Student: The target is the formate dehydrogenase accessory sulfurtransferase FdhD from Pseudomonadota.

Its sequence: MTHTTPDFLAEEVPVALVYNGISHVVMMASPKDLELFAIGFSLSEGIIEHPQEIYGMDVVKACNGLEVQIELSSRRFMGL

The starting antibody Fv, numbered sequentially along each chain: VH: EVQLVQSGAELKKPGESLKISCKASGYSFTNITIVWVRQMPGEGLEWMGSINLRDSFTRYSLSFEGRVTFSVDKSTTTAYLQWSSLKVSDSAIYYCARRTPPRRGKEIFDPWGQGTLVTVSS VL: DIVMTQSPSSLSASVGDRVTITCRASQSVYDRLNWYQQKPGKAPKVLIYAASNLQSGIPSRFSGSGSGSHFTLTISSLQPEDFATYYCQEAYKLFTYTFGQGTKVEIK

Backbone model:
């Protein structure tokens, strides 16, 4: 049986990536697996080299979308 | 089990400098964020800012930026709160606490140090 | 610049009473609201995190509810050790934290 709920349509919402309290970028993304998305983005953009450089992460609702609050090591944050 | 032990009470005069400490022990993680919280006599709690013990990343609340300095000694896992010139209005109890990293809605101050009473009077 | 306002500022109650304390935020903090208890001469301790989650080791007579900008802390049957000051705290944005002004619960 196929999954037919609207949740699996290619729907995207605004997602802000916020590093150490500072908004870095807003992108349109699926609201699923946003923590994995943020890790992948941070690696692919060279913001981090290792996932351990992320000290904490949480997905938070915002007025017009979602935020991924990301806490980086000082060294990586200063390099933004 | 993380523990935070603060330095003892201080009695100071206006214009004097002061540095108080918050020593962290009993932890198994290398990444600990310490927050400082002021409580003036008979009043509520005010977040002053934070400092990371591992890499010294520091954030001040707007009310305290320029008024105090945070620092760390990584070798002793100790955070410091410092004034260059105390005012009578700095009289308060100062707490340190560990801020847990954001995870699944849980971002709390736990544990707390016992507090350091600072009295500034002429 | 979020302002957290608690009501009432103080209250008197008897052992066994049901006590309700409210906390209002000047803007939505969604569910990112914590509750702390502070006894005289002691450091605060966390009771509730994320609006309604009971911290480990806290008695089940404490409960939290609410979301957005209006929150409540309820003590279902007040005990002698519950006479204290209670603070709400928003933790909506990383590295920005605001406490309410506190609610003192006194013995009647």
């Amino acid at each position: 049986m196929t999954h037919t709920t609207p949740d699996f349509l290619a729907e995207e919402v605004p997602v802000a990536l916020v590093y150490n309290g500072i908004s870095h970028v807003v992108m349109m993304a699926s609201p699923k697996d946003l923590e994995l998305f943020a890790i992948g983005f941070s690696l692919s953009e060279g913001i981090i080299e290792h996932p351990q450089e992320i000290y904490g992460m949480d997905v938070v609702k915002a007025c017009n979308g979602l935020e991924v609050q990301i806490e980086l090591s000082s060294r990586r944050f200063m390099g933004l | 089990e993380v523990q935070l032990v603060q330095s003892g009470a201080e009695l100071k005069k206006p214009g004097e400098s002061l540095k108080i400490s918050c020593k962290a022990s009993g932890y198994s993680f290398t990444n600990i964020t310490i927050v400082w919280v002021r409580q003036m006599p008979g009043e509520g709690l005010e977040w002053m800012g934070s400092i990371n013990l591992r890499d010294s990343f520091t954030r001040y609340s707007l009310s305290f930026e320029g008024r105090v300095t945070f620092s760390v000694d990584k070798s002793t896992t100790t955070a410091y709160l410092q004034w260059s010139s105390l005012k009578v209005s700095d009289s308060a109890i100062y707490y340190c606490a560990r801020r847990t990293p954001p995870r699944r809605g849980k971002e709390i101050f736990d544990p707390w140090g016992q507090g350091t009473l600072v009295t500034v009077s002429s | 610049d979020i302002v957290m306002t608690q009501s009432p500022s103080s209250l008197s109650a008897s052992v066994g009473d049901r006590v309700t304390i409210t906390c209002r935020a000047s803007q939505s903090v969604y569910d990112r609201l914590n509750w702390y208890q502070q006894k005289p001469g002691k450091a605060p301790k966390v009771l509730i995190y994320a609006a309604s989650n009971l911290q480990s080791g806290i008695p089940s007579r404490f409960s939290g509810s609410g979301s957005g900008s209006h929150f409540t802390l309820t003590i279902s049957s007040l005990q002698p050790e519950d006479f204290a000051t209670y603070y709400c705290q928003e933790a909506y944005k990383l590295f920005t934290y605001t406490f309410g002004q506190g609610t003192k619960v006194e013995i009647k």

All structures and effects on binding here are computed predictions, not measurements.

The first candidate is heavy-chain Asp55 to Asn. The aspartate hydrogen-bonds to target Tyr55 and the backbone of target Ser74, which it also rests against. Would this be a gain or a loss for binding?

Tutor: A large predicted loss, with no reliable placement of the antibody. Asparagine is similar in size but replaces an acceptor oxygen with a donor and removes the charge, so this site probably needs the carboxylate.

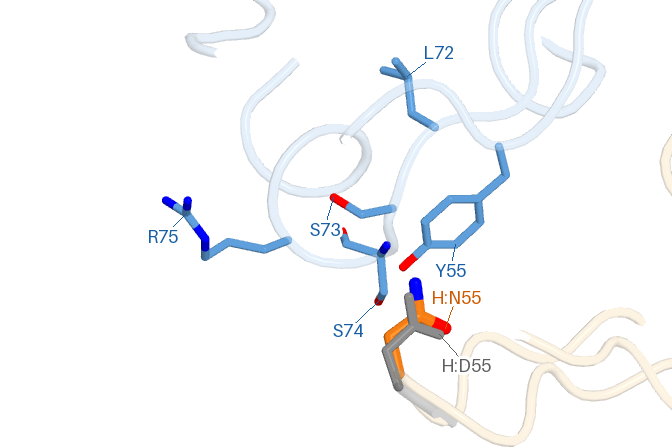
Heavy-chain Asp55 to Asn, overlaid on the earlier pose near target Tyr55 and Ser74, with the old side chain gray, the new one orange and target residues blue. Only one of the repeated predictions is pictured each time, with dashes for its possible hydrogen bonds; only those that persist from model to model count as bonds in the text.

Student: Heavy-chain Arg59 hydrogen-bonds to the backbone of target Asn20. Should I prioritize Arg59 to Leu?

Tutor: No, predicted binding falls sharply, and the docking becomes uncertain. Leucine's side chain cannot donate that bond, which may be part of the cost.

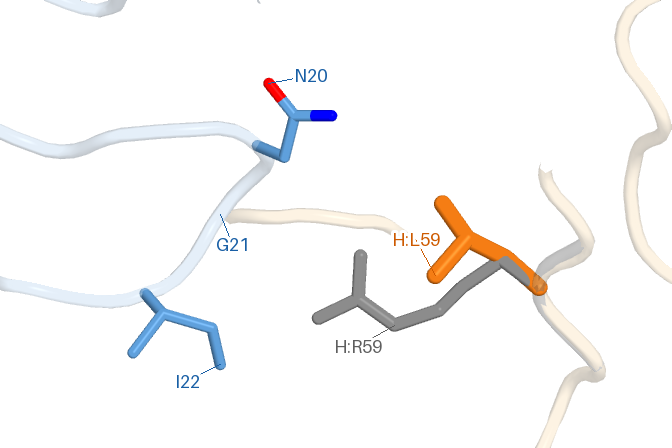
Heavy-chain Arg59 to Leu, overlaid on the earlier pose near target Asn20 and Gly21.

Student: Consider heavy-chain Phe57 to Tyr, Pro102 to Glu and Arg104 to Lys, with light-chain Phe95 to Tyr. In that order, the originals contact target Ser74 and Phe77; Gly56 and Met57; Asp58; and Asn20 and Glu71. Does this improve or worsen binding?

Tutor: It worsens predicted binding greatly, and no dependable complex emerges. A new glutamate near target Asp58 and Glu71 could be repelled, but no one mutation can be blamed.

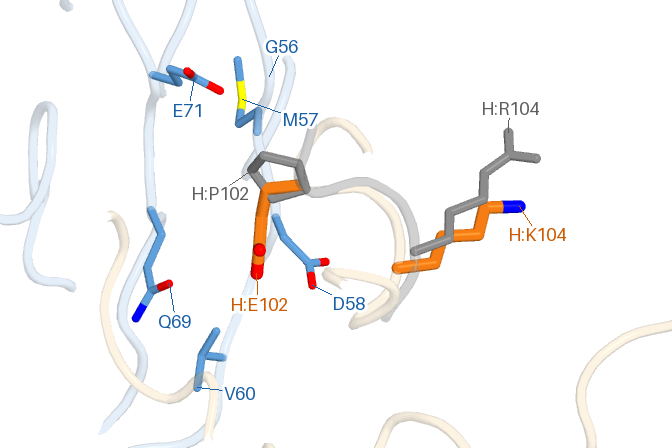
Heavy-chain Pro102 to Glu and Arg104 to Lys, near target Gly56, Met57 and Asp58.

Student: Heavy-chain Glu107 has no steady contact with the target. Would Glu107 to Arg be a gain or a loss?

Tutor: A predicted gain, making this the running best. Arginine lies against target Asp58, forms a salt bridge with it and hydrogen-bonds to target Gln69. Reversing the charge probably suits this acidic strand surface. Elsewhere, light-chain Tyr92 gains a hydrogen bond to target Glu67, while heavy-chain Arg59 and Arg104 lose their bonds to the target.

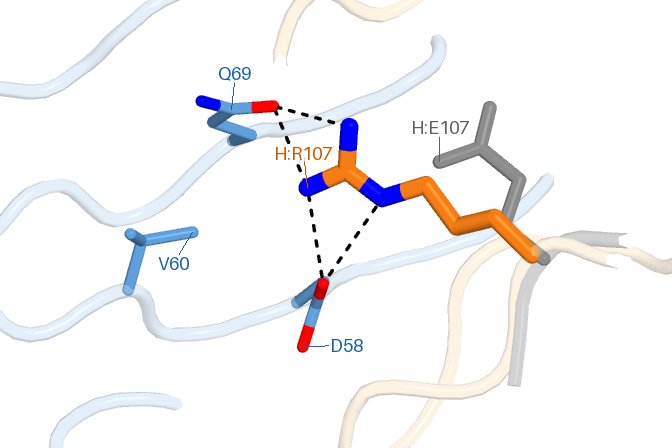
Heavy-chain Glu107 to Arg, near target Asp58, Val60 and Gln69.

Student: Should I prioritize heavy-chain Phe57 to Ser and Arg59 to Leu, with light-chain Tyr92 to Phe and Phe95 to Tyr? Currently Phe57 meets target Ser74, Arg59 grazes target Asn20, Tyr92 engages target Val60, Glu67 and Gln69, and Phe95 covers target Asn20 and Glu71.

Tutor: No, expected binding drops steeply. The serine only brushes target Ser74, and the leucine makes no lasting contact. Light-chain Phe92 keeps target Val60 and Gln69 but loses Glu67, while light-chain Tyr95 shifts to target Gly21. Thinner packing and the lost hydroxyl at light-chain position 92 may both contribute.

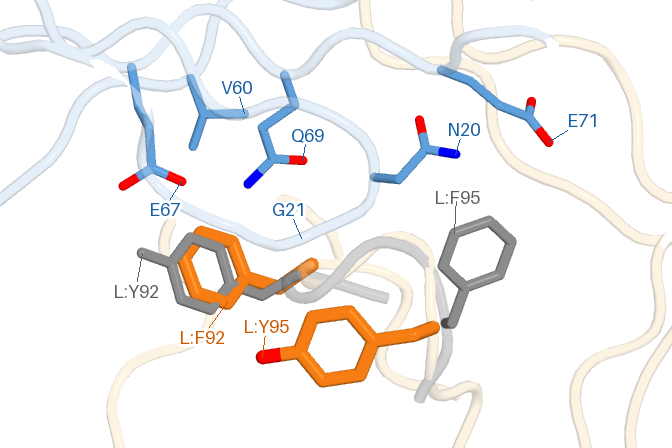
Light-chain Tyr92 to Phe and Phe95 to Tyr, near target Asn20, Gly21, Val60 and Glu67.

Student: What about heavy-chain Asn31 to Thr, Arg103 to Lys and Ile108 to Thr, with light-chain Ala91 to Asn? Asn31 rests on target Tyr55, Arg103 skims target Met57 and Asp58, and the others lack steady target contacts. Is binding better or worse?

Tutor: It is predicted to be better, and all four mutations join the running best. Each new residue has much the same target contacts as its predecessor, so those do not explain the gain. Elsewhere, heavy-chain Thr33 now hydrogen-bonds to target Glu71. Light-chain Tyr30 bonds to the backbone of target Cys63, and light-chain Tyr92 trades target Glu67 for the backbone of target Lys61. The loops may settle differently, but no single mutation earns the credit.

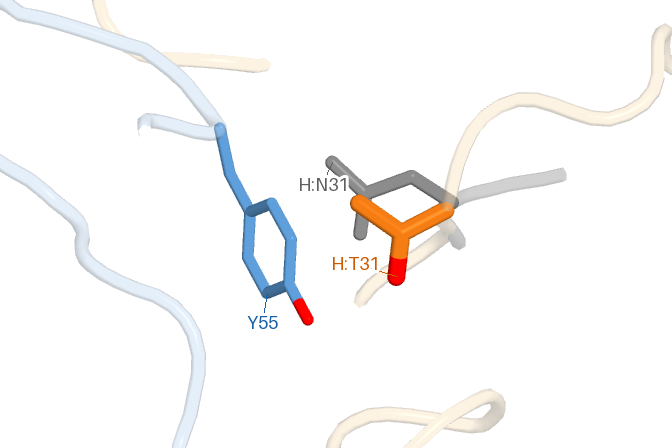
Heavy-chain Asn31 to Thr, beside target Tyr55.

Student: Take heavy-chain Arg54 to Trp and Arg107 to Phe, with light-chain Tyr30 to Asn and Phe95 to Leu. Arg54 grazes target Tyr55, Arg107 bonds to target Asp58 and Gln69, Tyr30 lies along target Lys61 to Cys63, and Phe95 meets target Asn20 and Glu71. A gain or a loss?

Tutor: A heavy computed loss, without a trustworthy binding arrangement. Removing a salt bridge along with the light-chain rings plausibly takes away too much support.

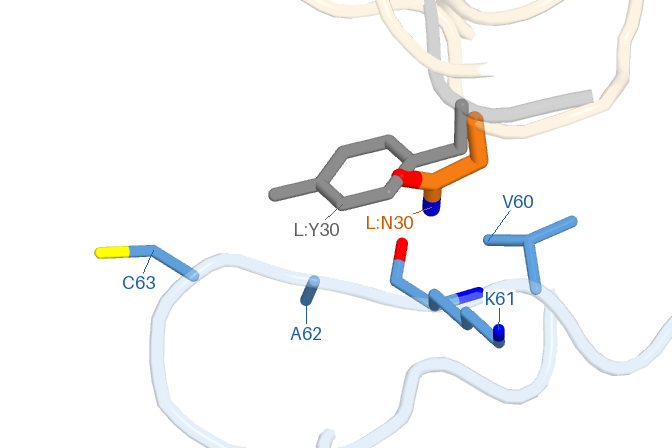
Light-chain Tyr30 to Asn, overlaid on the earlier pose near target Lys61, Ala62 and Cys63.

Student: Should I prioritize heavy-chain Pro101 to Trp and Arg104 to Ala, with light-chain Arg32 to Ser and Phe95 to Asn? The heavy-chain pair only skim the target, Arg32 forms a salt bridge with target Asp58, and Phe95 sits against target Asn20 and Glu71.

Tutor: No, modelled binding is far weaker, and the antibody's position is unresolved. Serine cannot keep the salt bridge, and replacing proline with bulky tryptophan might distort the loop, though these effects cannot be separated.

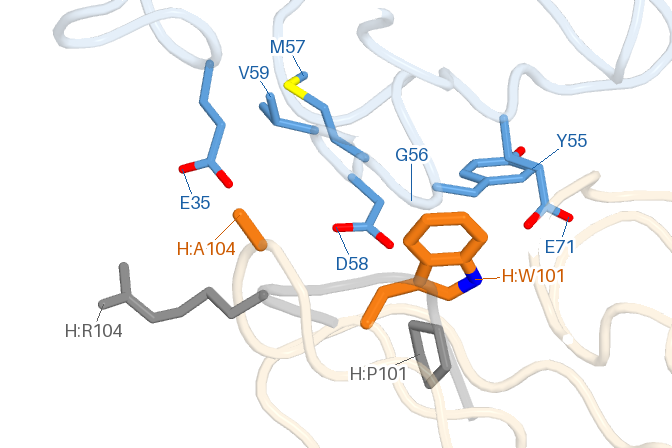
Heavy-chain Pro101 to Trp and Arg104 to Ala, near target Glu35, Tyr55, Met57 and Asp58.

Student: Heavy-chain Pro102, in CDR-H3, fits against target Gly56 and Met57, with a backbone-to-backbone hydrogen bond to the latter. Does Pro102 to Val improve or worsen binding?

Tutor: It worsens it in the prediction. Valine keeps those contacts and adds target Asp58, so the contacts do not explain the decline. Proline's ring may hold the loop in a shape that matches the target strand.

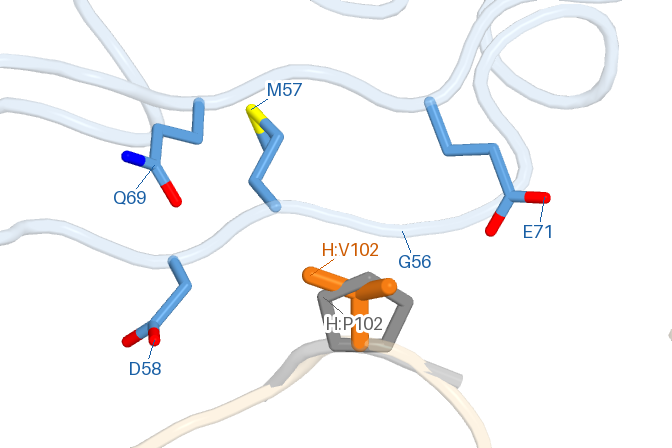
Heavy-chain Pro102 to Val, near target Gly56, Met57 and Asp58.

Student: Heavy-chain Phe57, in CDR-H2, nestles against target Asn20, Ser74 and Phe77. Would Phe57 to Ile be a gain or a loss?

Tutor: A predicted loss. Isoleucine retains only target Ser74, and heavy-chain Thr33 loses its bond to target Glu71. Being hydrophobic seems insufficient without the ring's reach.

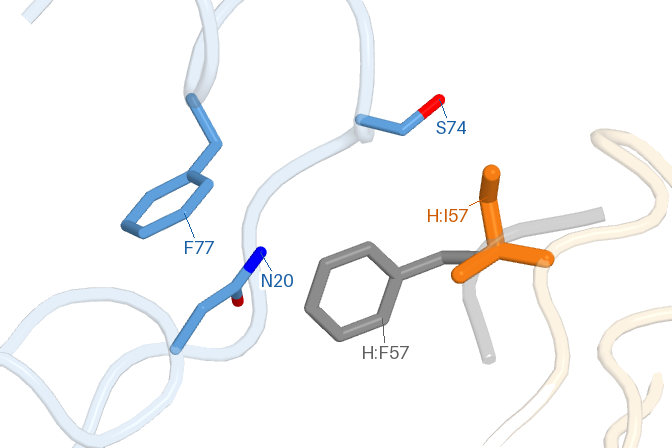
Heavy-chain Phe57 to Ile, near target Asn20, Ser74 and Phe77.

Student: Heavy-chain Thr31, in CDR-H1, leans on target Tyr55. Is Thr31 to Asp worth prioritizing?

Tutor: No, binding is expected to fall. Aspartate makes no stable contact, and the bond from heavy-chain Thr33 to target Glu71 disappears. Neutral asparagine and threonine both rest on the ring, whereas a carboxylate probably prefers water.

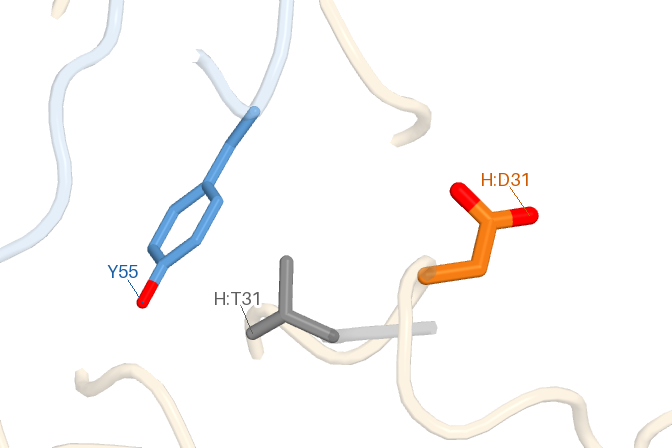
Heavy-chain Thr31 to Asp, beside target Tyr55.

Student: Heavy-chain Asn52 only just reaches target Tyr55 and Glu71. Can you tell me whether Asn52 to Gln improves or worsens binding?

Tutor: It worsens predicted binding severely. Yet glutamine presses against target Tyr55 and hydrogen-bonds to target Glu71, so the contacts offer no explanation. The longer side chain may strain a tight space.

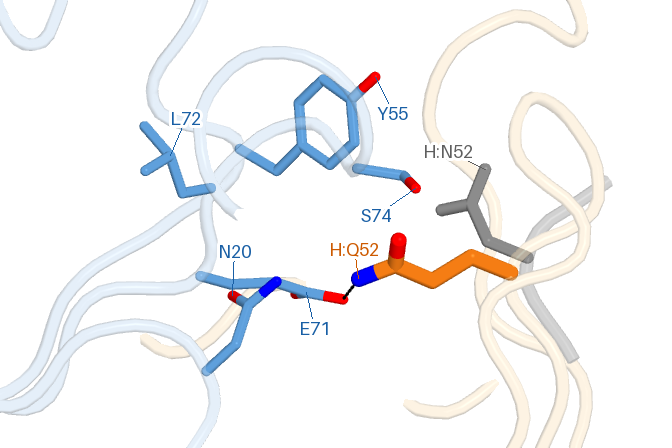
Heavy-chain Asn52 to Gln, near target Tyr55 and Glu71.

Student: Light-chain Tyr92, in CDR-L3, covers target Val60, hydrogen-bonds to the backbone of target Lys61 and uses its own backbone to bond to target Gln69. Is Tyr92 to Asp a gain or a loss?

Tutor: A large computed loss, leaving no convincing docked structure. Aspartate probably cannot cover the valine, and it brings negative charge near target Glu67.

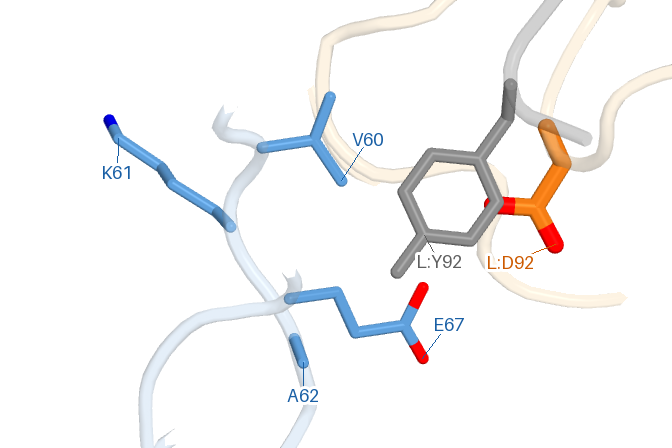
Light-chain Tyr92 to Asp, near target Val60, Lys61 and Glu67.

Student: In the same loop, light-chain Phe95 spans target Asn20 and Glu71. Should I prioritize Phe95 to Leu alone?

Tutor: No, predicted binding falls a long way. Leucine keeps target Asn20 but misses target Glu71, which also loses its bond from heavy-chain Thr33. Other contacts rearrange too. The broad ring appears to seat this part of the interface better.

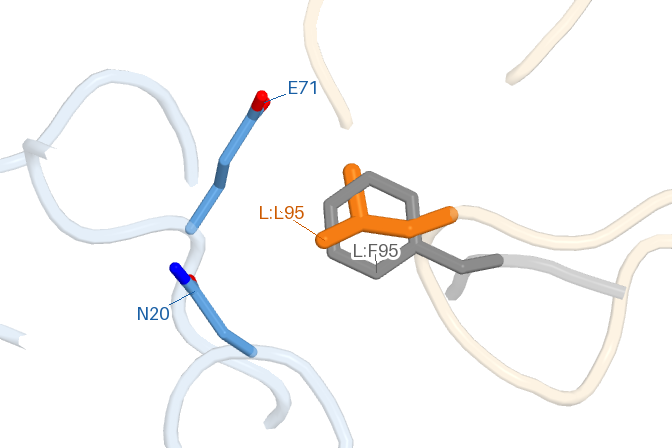
Light-chain Phe95 to Leu, near target Asn20 and Glu71.

Student: Another candidate combines heavy-chain Asn52 to Ser, Arg99 to Thr and Pro102 to Leu with light-chain Tyr92 to Asn. Asn52 brushes target Tyr55 and Glu71, Arg99 forms a salt bridge with that glutamate, Pro102 pairs with target Met57, and Tyr92 covers target Val60. Does binding improve or worsen?

Tutor: It worsens greatly in the model, which cannot settle on a complex. Losing the salt bridge may matter, but so may losing the proline and tyrosine, each costly to replace on its own.

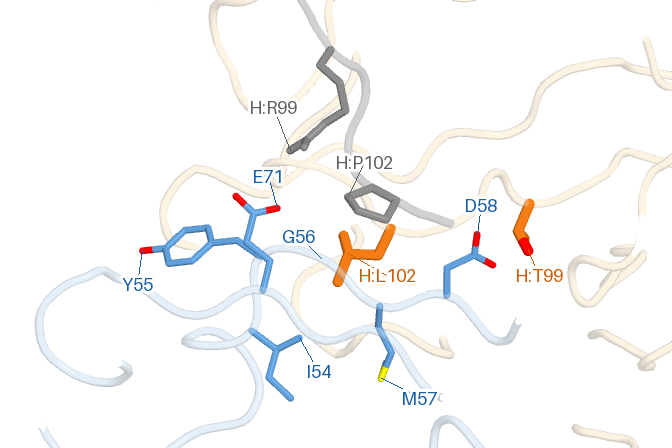
Heavy-chain Pro102 to Leu and Arg99 to Thr, near target Gly56, Met57 and Glu71.

Student: Consider heavy-chain Arg104 to Leu and Gly105 to Pro, with light-chain Tyr30 to Trp and Arg32 to Lys. Arg104 grazes target Asp58, Gly105 bonds to it through the backbone, and Arg32 pairs with its charge. Tyr30 rests on target Lys61 and Ala62. A gain or a loss?

Tutor: A large predicted loss, with the binding geometry left in doubt. Proline has no backbone amide hydrogen to donate, and lysine offers fewer hydrogen bonds than arginine. The hold on target Asp58 may suffer, although the other mutations could contribute.

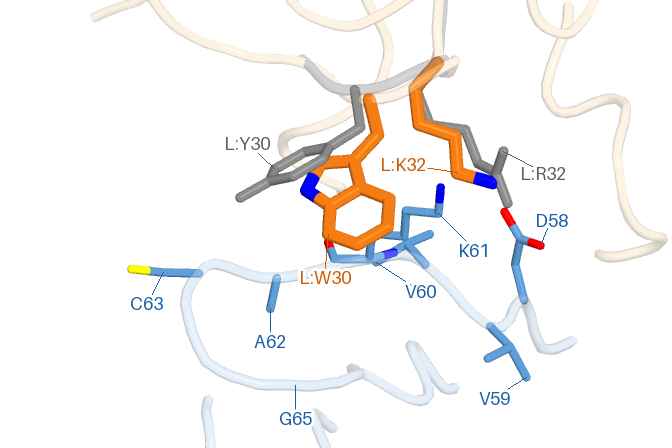
Light-chain Tyr30 to Trp and Arg32 to Lys, overlaid on the earlier pose near target Asp58, Lys61 and Ala62.

Student: Heavy-chain Arg107 has a salt bridge to target Asp58 and a hydrogen bond to target Gln69. Should I prioritize Arg107 to Gln?

Tutor: No, expected binding falls. Glutamine holds neither partner, and light-chain Tyr92 loses its bond to target Gln69. Since glutamate also fails to engage here, arginine's positive charge and length probably matter.

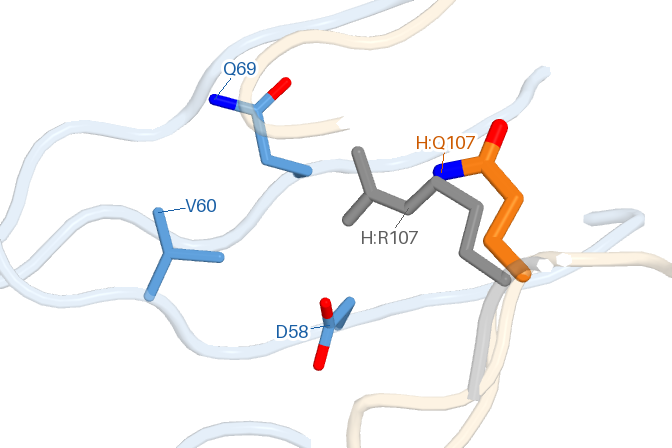
Heavy-chain Arg107 to Gln, near target Asp58, Val60 and Gln69.

Student: Which candidate is best overall?

Tutor: The one carrying heavy-chain Asn31 to Thr, Arg103 to Lys, Glu107 to Arg and Ile108 to Thr, with light-chain Ala91 to Asn. It is predicted to bind far better than the start, with moderate confidence in its interface.

Its sequence: VH: EVQLVQSGAELKKPGESLKISCKASGYSFTTITIVWVRQMPGEGLEWMGSINLRDSFTRYSLSFEGRVTFSVDKSTTTAYLQWSSLKVSDSAIYYCARRTPPKRGKRTFDPWGQGTLVTVSS VL: DIVMTQSPSSLSASVGDRVTITCRASQSVYDRLNWYQQKPGKAPKVLIYAASNLQSGIPSRFSGSGSGSHFTLTISSLQPEDFATYYCQENYKLFTYTFGQGTKVEIK

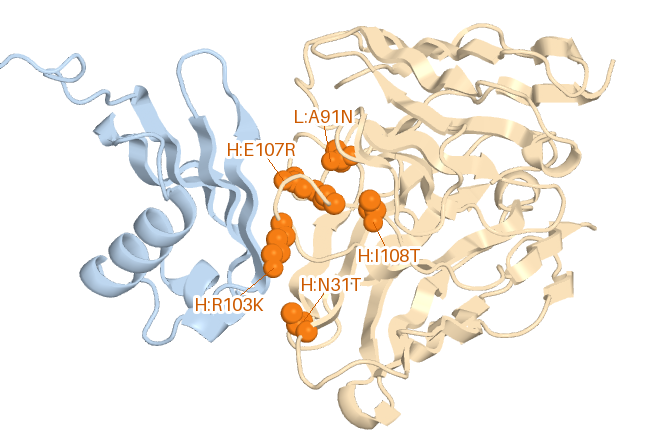
The whole final complex, with the target pale blue, the binder pale orange and side chains that differ from the start as orange spheres.

Student: What does this target want from a binder?

Tutor: The predictions favor arginines facing its acidic strands: heavy-chain Arg107 and light-chain Arg32 at target Asp58, and heavy-chain Arg99 at target Glu71. Of these, only Arg107 is examined in isolation.

Around them, they favor aromatic rings: heavy-chain Phe57 on target Ser74 and Phe77, light-chain Tyr92 on target Val60, light-chain Phe95 on target Asn20 and Glu71 and, less certainly, light-chain Tyr30 on target Lys61 and Ala62. In the heavy chain, they also favor a small neutral residue at 31, aspartate at 55 and arginine at 59, with Pro102 and Gly105 offering backbone bonds to the target strand.

They argue against trimming those rings, lengthening heavy-chain Asn52, or placing acids at heavy-chain positions 31 and 107 or light-chain position 92. Extra contacts alone do not guarantee better predicted binding.